Researcher: The target is an LprI-like N-terminal domain-containing protein of the lysozyme inhibitor type, from Gammaproteobacteria.

Target sequence: MNSAMVKMVFAISVTATATQAARGSEYSPAYESCMEASGGVTVQMLDCNAAEHAQQDARLNHFYGIARRQLDPSQRDLLIAAQRAWIVFRDNDCNLMGGLTGGTMDSLNASGCYLERTRSRADDLQWLVESN

Starting nanobody: QLQLVESGGGLVQAGGSLRLSCTASGFFQRMGWFRQGPGKEREFVASITYSGSNINYADSVKGRFTISRDNAKNTLYLQMNSLKSEDTAVYYCAASTHGGLDTPDDAERYAYWGKGTRVTVSS

Folding the sequences together gives this model.
């Protein structure tokens, strides 16, 4: 009868989910207001994504610039190579996501993919800068 | 990997019209046209967002040129009317995956470029 071991496994799973939920940065309050005002209209949602993506891109480039200045030459070369590979991945992945249906959801999926990939990369670069 | 291909350039008399096209191979939030005349620096012409909600023109082309895009065809257009000799240039399609709404006339905002199509306006 191994009932105690089952309880210990559940405790480990709970801590993992809590840490993952706290890791992503939030989109701006302006994005949340924009999406609420859109009422689910595709054209307006695309504009919301475009505006927030521009802010996340600026945040990404800000931390990328700091990271390039902070890192030793060999680590800086790895950062540059990683960023170039990330751009290729993003373009392929988001155009895959944006080509699946042939309908209007494709553009929302593409723009949403670009927005989220950019926010997530900006978070990674911010962590790199703040840990160094 | 993502590509832009311009077409529709040619020789036209002053006062005439031309329509330029640019076919994109993927999603671009913002697309635009730049041009470079003989002995001149590259200059902004027009830009448009994917939804069409944000359109910008250089002062020199307002009222004569119309930018549009057909997203079903991934194609950007520039309708050029009332052409002048000063419009003679190589016209470049440019694009960004970002919206970049604050400076749509800044060429550094555009990471993707076509090879250009030549427009010659004869007097």
């Amino acid at each position: 009868m191994n009932s105690a071991m089952v309880k210990m496994v559940f405790a480990i799973s709970v801590t993992a989910t809590a840490t993952q939920a706290a890791r992503g940065s939030e989109y701006s309050p302006a994005y949340e207001s924009c999406m609420e005002a859109s009422g689910g209209v595709t054209v307006q949602m695309l504009d919301c994504n475009a505006a927030e993506h521009a802010q996340q891109d600026a945040r990404l480039n800000h931390f990328y610039g700091i990271a390039r200045r902070q890192l030793d030459p060999s680590q800086r070369d790895l950062l540059i190579a990683a960023q170039r590979a990330w751009i290729v991945f993003r373009d392929n992945d988001c155009n895959l996501m944006g080509g699946l249906t042939g309908g209007t959801m494709d553009s929302l999926n593409a723009s949403g993919c670009y927005l989220e990939r950019t926010r997530s990369r900006a978070d990674d670069l911010q962590w790199l800068v703040e840990s160094n | 990997q993502l590509q832009l291909v311009e077409s529709g350039g040619g020789l036209v008399q002053a006062g005439g019209s031309l329509r330029l096209s640019c076919t994109a191979s993927g999603f671009f939030q913002r697309m635009g046209w730049f041009r470079q005349g003989p002995g001149k620096e590259r200059e902004f012409v027009a830009s448009i967002t994917y939804s069409g909600s944000n359109i910008n023109y250089a002062d020199s082309v307002k009222g004569r040129f119309t930018i549009s895009r057909d997203n079903a065809k991934n194609t950007l257009y520039l309708q050029m009317n009332s052409l002048k000799s000063e419009d003679t240039a190589v016209y470049y399609c440019a694009a960004s995956t970002h919206g970049g709404l604050d400076t749509p006339d800044d060429a550094e905002r555009y990471a993707y470029w076509g090879k250009g199509t030549r427009v010659t306006v004869s007097s």

Modeller: All structures and binding outcomes here are a model's predictions, with nothing measured in an assay.

Researcher: Numbering sequentially along each chain, what does the binder change P104V do?

Modeller: It gives a large predicted loss. P104, in the binder's CDR3 loop, has no stable contact with the target, so contacts don't explain this. Proline may help hold the loop's shape. The starting design remains the template, the design each change is made on.

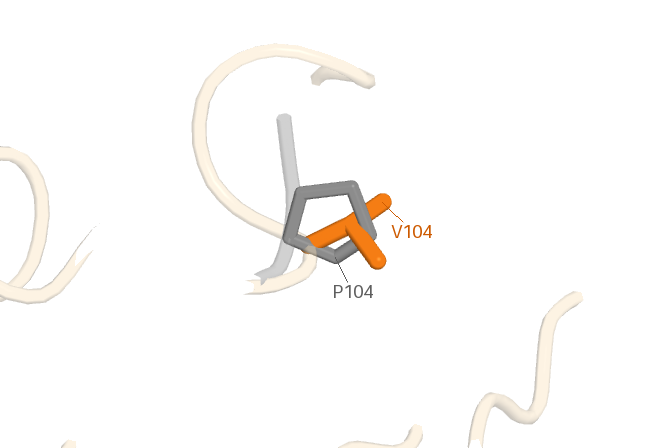
P104V, with the old side chain gray and the new one orange; target residues, blue in close-ups, are too distant to appear here. Only one of the repeated predictions is pictured each time, with dashes for its possible hydrogen bonds; the description keeps to bonds found in a majority of the models.

Researcher: What about F27T, in CDR1?

Modeller: That is expected to be a much weaker binder. F27 rests against target A110, S111 and Y114, and its backbone hydrogen-bonds to target N95. With threonine, the model cannot place the binder reliably, probably because the small polar side chain covers too little of that patch.

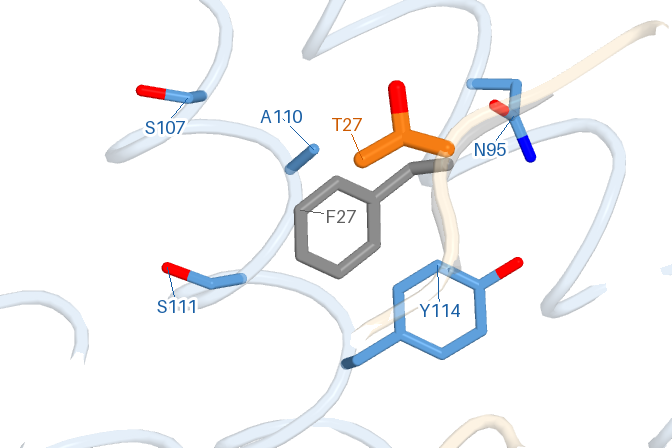
F27T beside target N95, S107, A110, S111 and Y114.

Researcher: And S51N, in CDR2?

Modeller: By the model, it is far less likely to bind. The binder's S51 hydrogen-bonds to target D47, while the variant has no dependable placement. Asparagine can also donate hydrogen bonds, but its larger amide may not fit where the hydroxyl does.

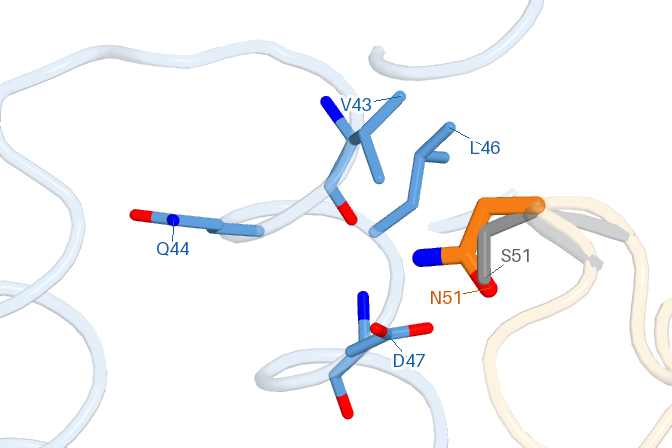
S51N with target V43, Q44, L46 and D47.

Researcher: How does S53D fare, in the same loop?

Modeller: The predicted loss is large. S53 also hydrogen-bonds to target D47, and the variant yields no convincing complex. Aspartate would bring one negative charge up to another, so repulsion is a plausible cause.

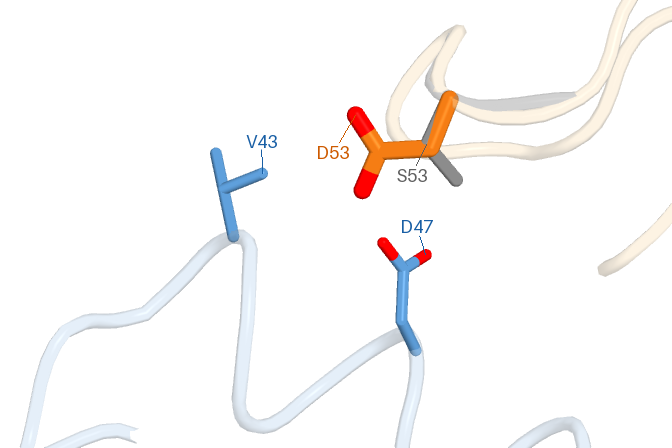
S53D near target V43 and D47.

Researcher: What happens with H98R, in CDR3?

Modeller: It is a predicted gain and becomes the template. H98 lies against target H53 and D57, hydrogen-bonding to the latter. R98 keeps contact with D57, whose negative charge probably suits arginine. Elsewhere, binder Y50 gains a hydrogen bond to target S107, and binder S51 settles against target V43 and L46. In exchange, binder T97 loses its backbone hydrogen bond to target H53, and binder L101 leaves target A51.

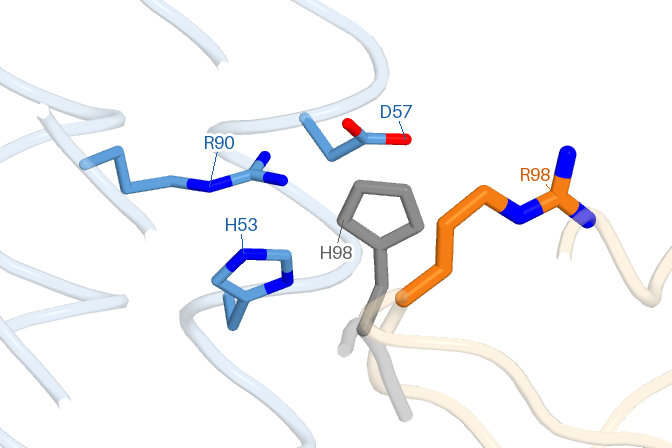
H98R with target H53, D57 and R90.

Researcher: What does S53N+G99M do?

Modeller: The pair is expected to bind much more weakly, so neither is kept. In the template, S53 hydrogen-bonds to target D47, and the G99 backbone to target H53. The variant's position is uncertain. Either larger side chain could crowd its site, and this step cannot separate them.

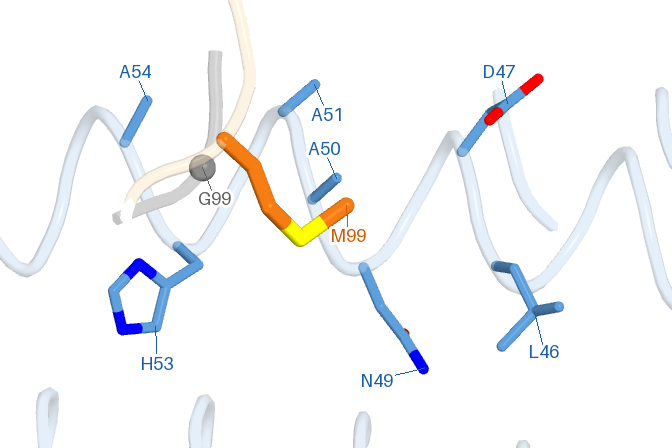
G99M among target L46, D47, N49, A50, A51, H53 and A54.

Researcher: And E108Y, further along CDR3?

Modeller: The model makes it far less likely to bind. Binder E108 has no consistent target contact, and the tyrosine variant has no reliable bound arrangement, which leaves the result unexplained.

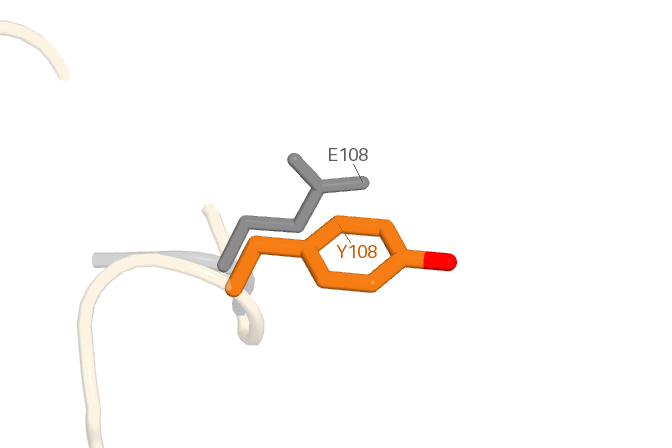
E108Y, with no target residue near enough to draw.

Researcher: How about G26L, in CDR1?

Modeller: That is a predicted loss, and glycine stays. G26 only grazes target N95. Leucine reaches target D91, but the binder's L2 loses its own contact with D91. The new side chain may simply displace a neighbour, while setting a nonpolar group against an acid.

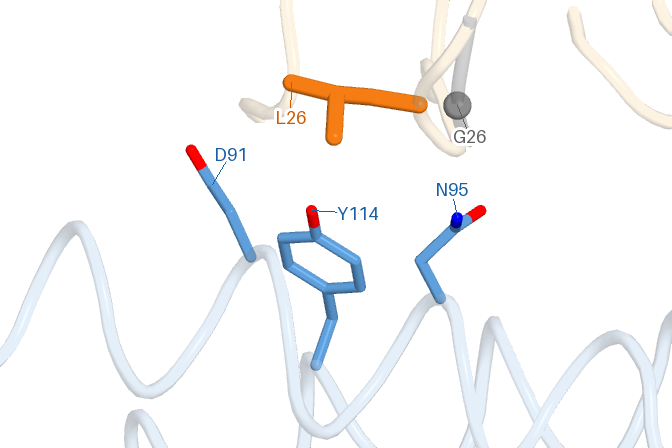
G26L beside target D91, N95 and Y114.

Researcher: What does G99H do by itself?

Modeller: It is expected to be a much weaker binder. Glycine brings its backbone close enough to hydrogen-bond to target H53, whereas histidine leaves no trustworthy complex. This suggests little room for a side chain, or a loop turn that needs glycine's flexibility.

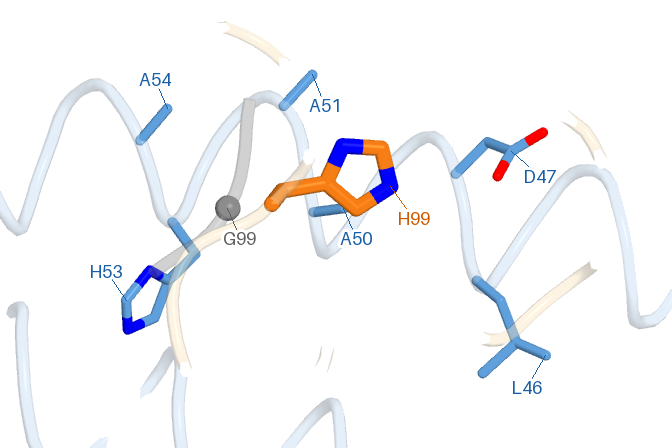
G99H with target L46, D47, A50, A51, H53 and A54.

Researcher: And Q29I, back in CDR1?

Modeller: It is less likely to bind, by the model, and is dropped. Q29 sits against target A50, while isoleucine only brushes target H53 and Y114. Binder T97 gains hydrogen bonds to target R90 and D91 and presses against D91. However, binder Y50 loses its bond to target S107, binder S51 leaves target V43, and binder R98 leaves target D57. The branched side chain may seat poorly and shift the interface.

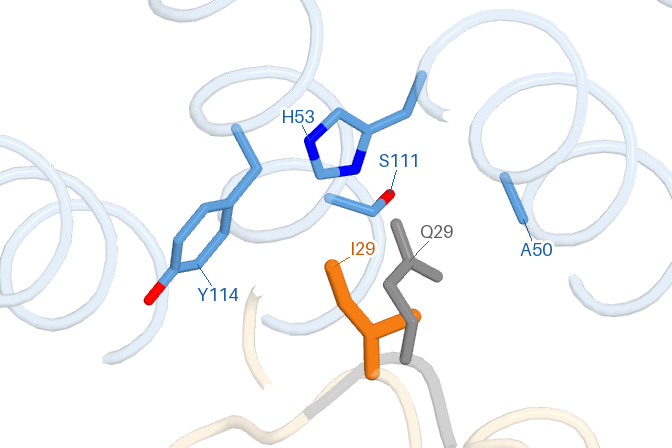
Q29I near target A50, H53, S111 and Y114.

Researcher: What comes of Y50I+G99D?

Modeller: A large predicted loss. The template's Y50 lies on target L46 and S107 and hydrogen-bonds to S107, while its G99 backbone bonds to target H53. The variant cannot be positioned with confidence. Losing glycine is a reasonable suspect after G99H, but the isoleucine's effect is unknown.

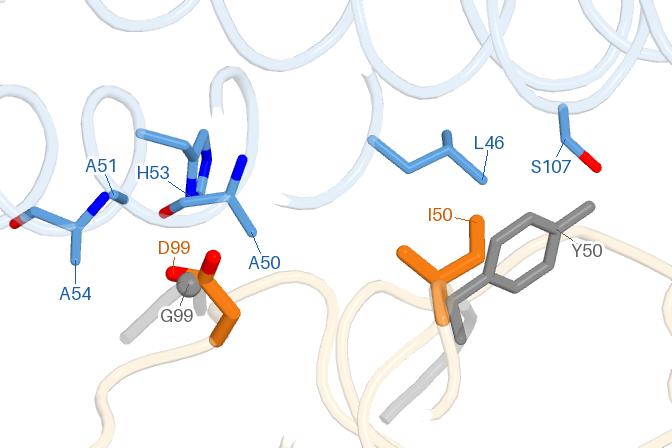
Y50I+G99D with target L46, A50, A51, H53, A54 and S107.

Researcher: How does G99Y fare?

Modeller: By the model, it is much less likely to bind. The glycine backbone's bond to target H53 gives way to an uncertain placement. Methionine, histidine, aspartate and tyrosine differ widely, yet all accompany large losses, the two rings without any other change. That points to a need for glycine's small size or flexibility.

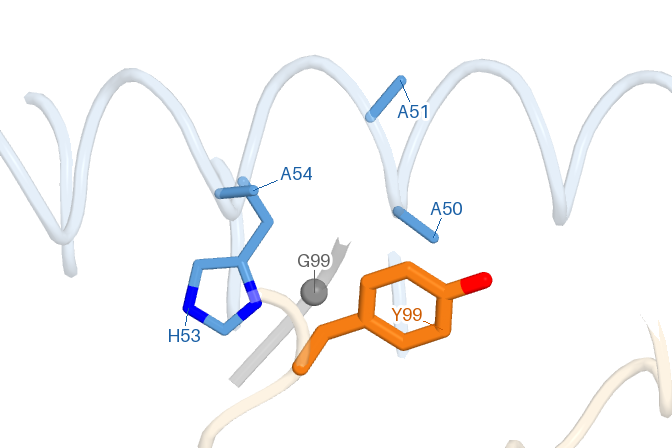
G99Y beside target A50, A51, H53 and A54.

Researcher: What about G26R+R98K?

Modeller: A far weaker binder is expected, so the template still carries only H98R. There, G26 lightly touches target N95 and R98 meets target D57. The variant gives no dependable contacts to compare. Lysine keeps the charge but lacks arginine's broad hydrogen-bonding tip, and arginine at 26 adds bulk. Either could be responsible.

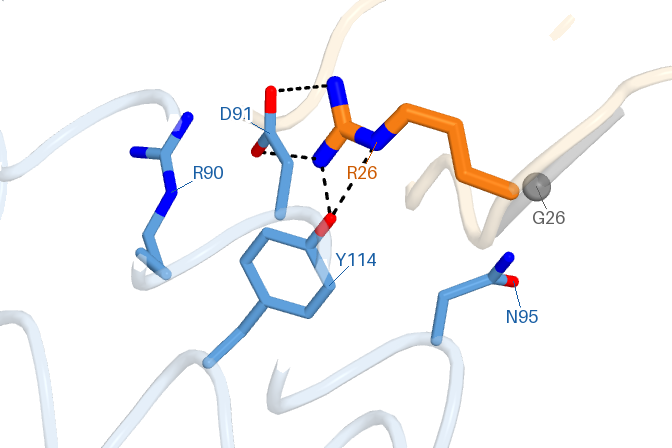
G26R with target R90, D91, N95 and Y114.

Researcher: And Y50V+A107P?

Modeller: This pair is more likely to bind, by the model, and both changes enter the template. V50 only skims target L46, giving up tyrosine's packing and its hydrogen bond to target S107. Binder position 107, in CDR3, has no lasting target contact as alanine or proline. The contacts don't explain the gain. Proline might stiffen the loop, but neither change can be credited separately.

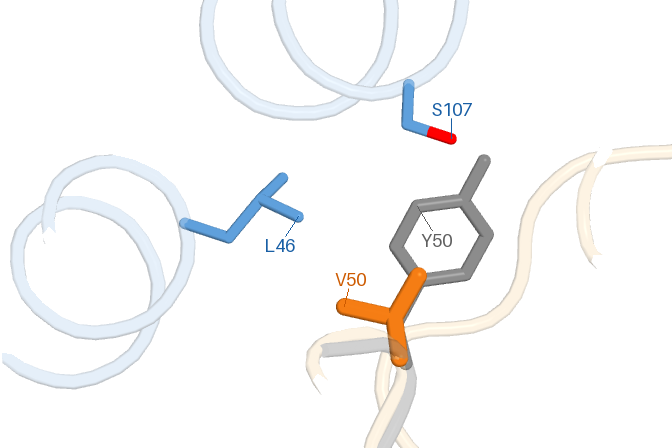
Y50V near target L46 and S107.

Researcher: What does Q29F do?

Modeller: It is expected to be a stronger binder and becomes the template. Phenylalanine keeps glutamine's contact with target A50 and extends across target H53, S111 and Y114. Binder V50 also settles onto target L46. Since isoleucine here is a predicted loss, albeit on an earlier template, the ring's reach and flat shape probably matter more than hydrophobicity alone.

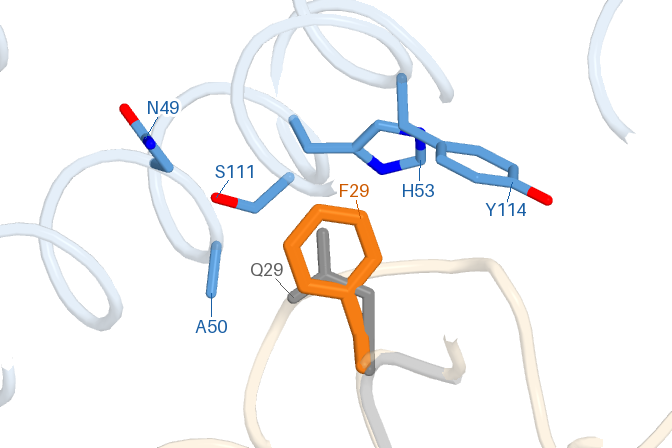
Q29F among target N49, A50, H53, S111 and Y114.

Researcher: How about G26Y+Y112N?

Modeller: That brings a predicted loss, and the template stands. Where glycine only grazes target N95, Y26 lies against target D91 and N95 and hydrogen-bonds to target N92. But N112, at the end of the binder's CDR3, loses tyrosine's hydrogen bond to target D91. Binder T97 also loses a hydrogen bond to target R90, and binder R98 its contact with target D57. The new contacts apparently fail to compensate, though neither change is isolated.

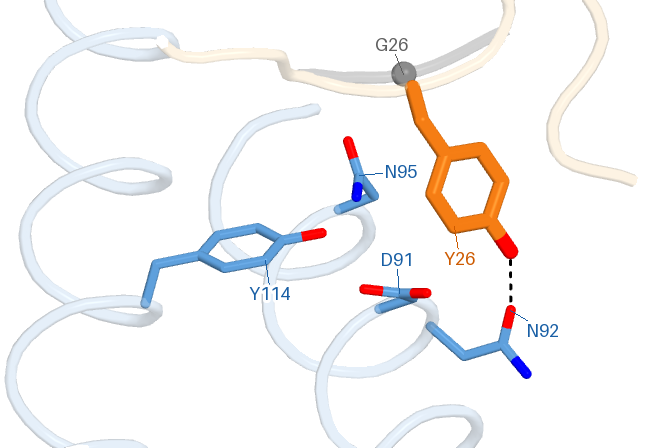
G26Y beside target D91, N92, N95 and Y114.

Researcher: And F27S?

Modeller: It is far less likely to bind, by the model. F27 still covers target A110, S111 and Y114, with its backbone bonded to target N95, and serine leaves the complex unresolved. As with threonine, a small hydroxyl side chain seems unable to replace the ring.

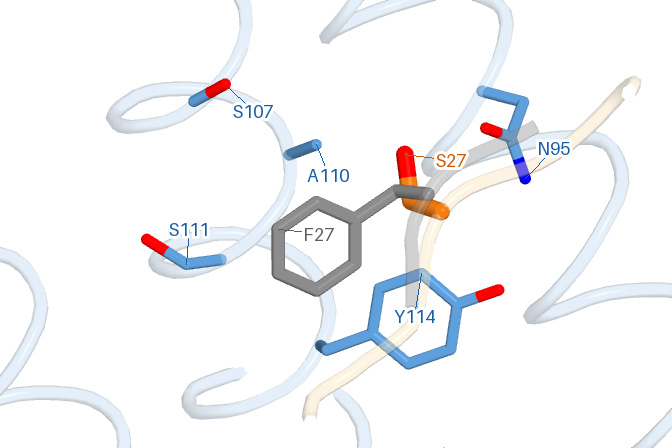
F27S with target N95, S107, A110, S111 and Y114.

Researcher: Which design comes out best overall?

Modeller: The one carrying Q29F+Y50V+H98R+A107P. It is expected to be a much stronger binder than the start, and its interface is confidently predicted.

Final sequence: QLQLVESGGGLVQAGGSLRLSCTASGFFFRMGWFRQGPGKEREFVASITVSGSNINYADSVKGRFTISRDNAKNTLYLQMNSLKSEDTAVYYCAASTRGGLDTPDDPERYAYWGKGTRVTVSS

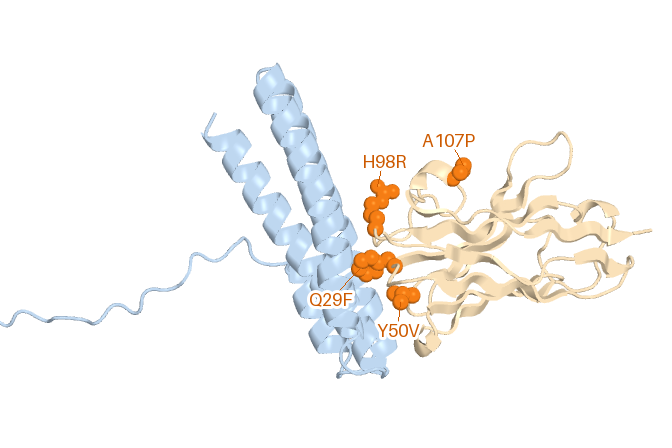
The whole final complex, with the target pale blue, the binder pale orange and side chains that differ from the start as orange spheres.

Researcher: What does this target want from a binder?

Modeller: The predictions favor phenylalanine at binder positions 27 and 29, both resting on target S111 and Y114. They favor small hydrogen-bond donors facing target D47, supplied by binder S51 and S53. At binder 98 they favor arginine, which in the final design lies against target H53 and forms a salt bridge with target D57.

Binder glycines 99 and 100 make backbone hydrogen bonds to target H53 and A50 respectively, though only 99 is varied. Binder T97 bonds to target R90, while binder L2 and Y112 meet target D91. Valine suffices at binder 50, against target L46, at least alongside proline at binder 107.

In the binder, the predictions argue against small polar residues at 27, isoleucine at 29, asparagine at 51, an acid at 53 and replacing glycine at 99. Every variant with added bulk at 26 also fares worse, despite new contacts in some. P104 and E108 are best kept too, since the changes tried there bring large predicted losses even though neither steadily touches the target.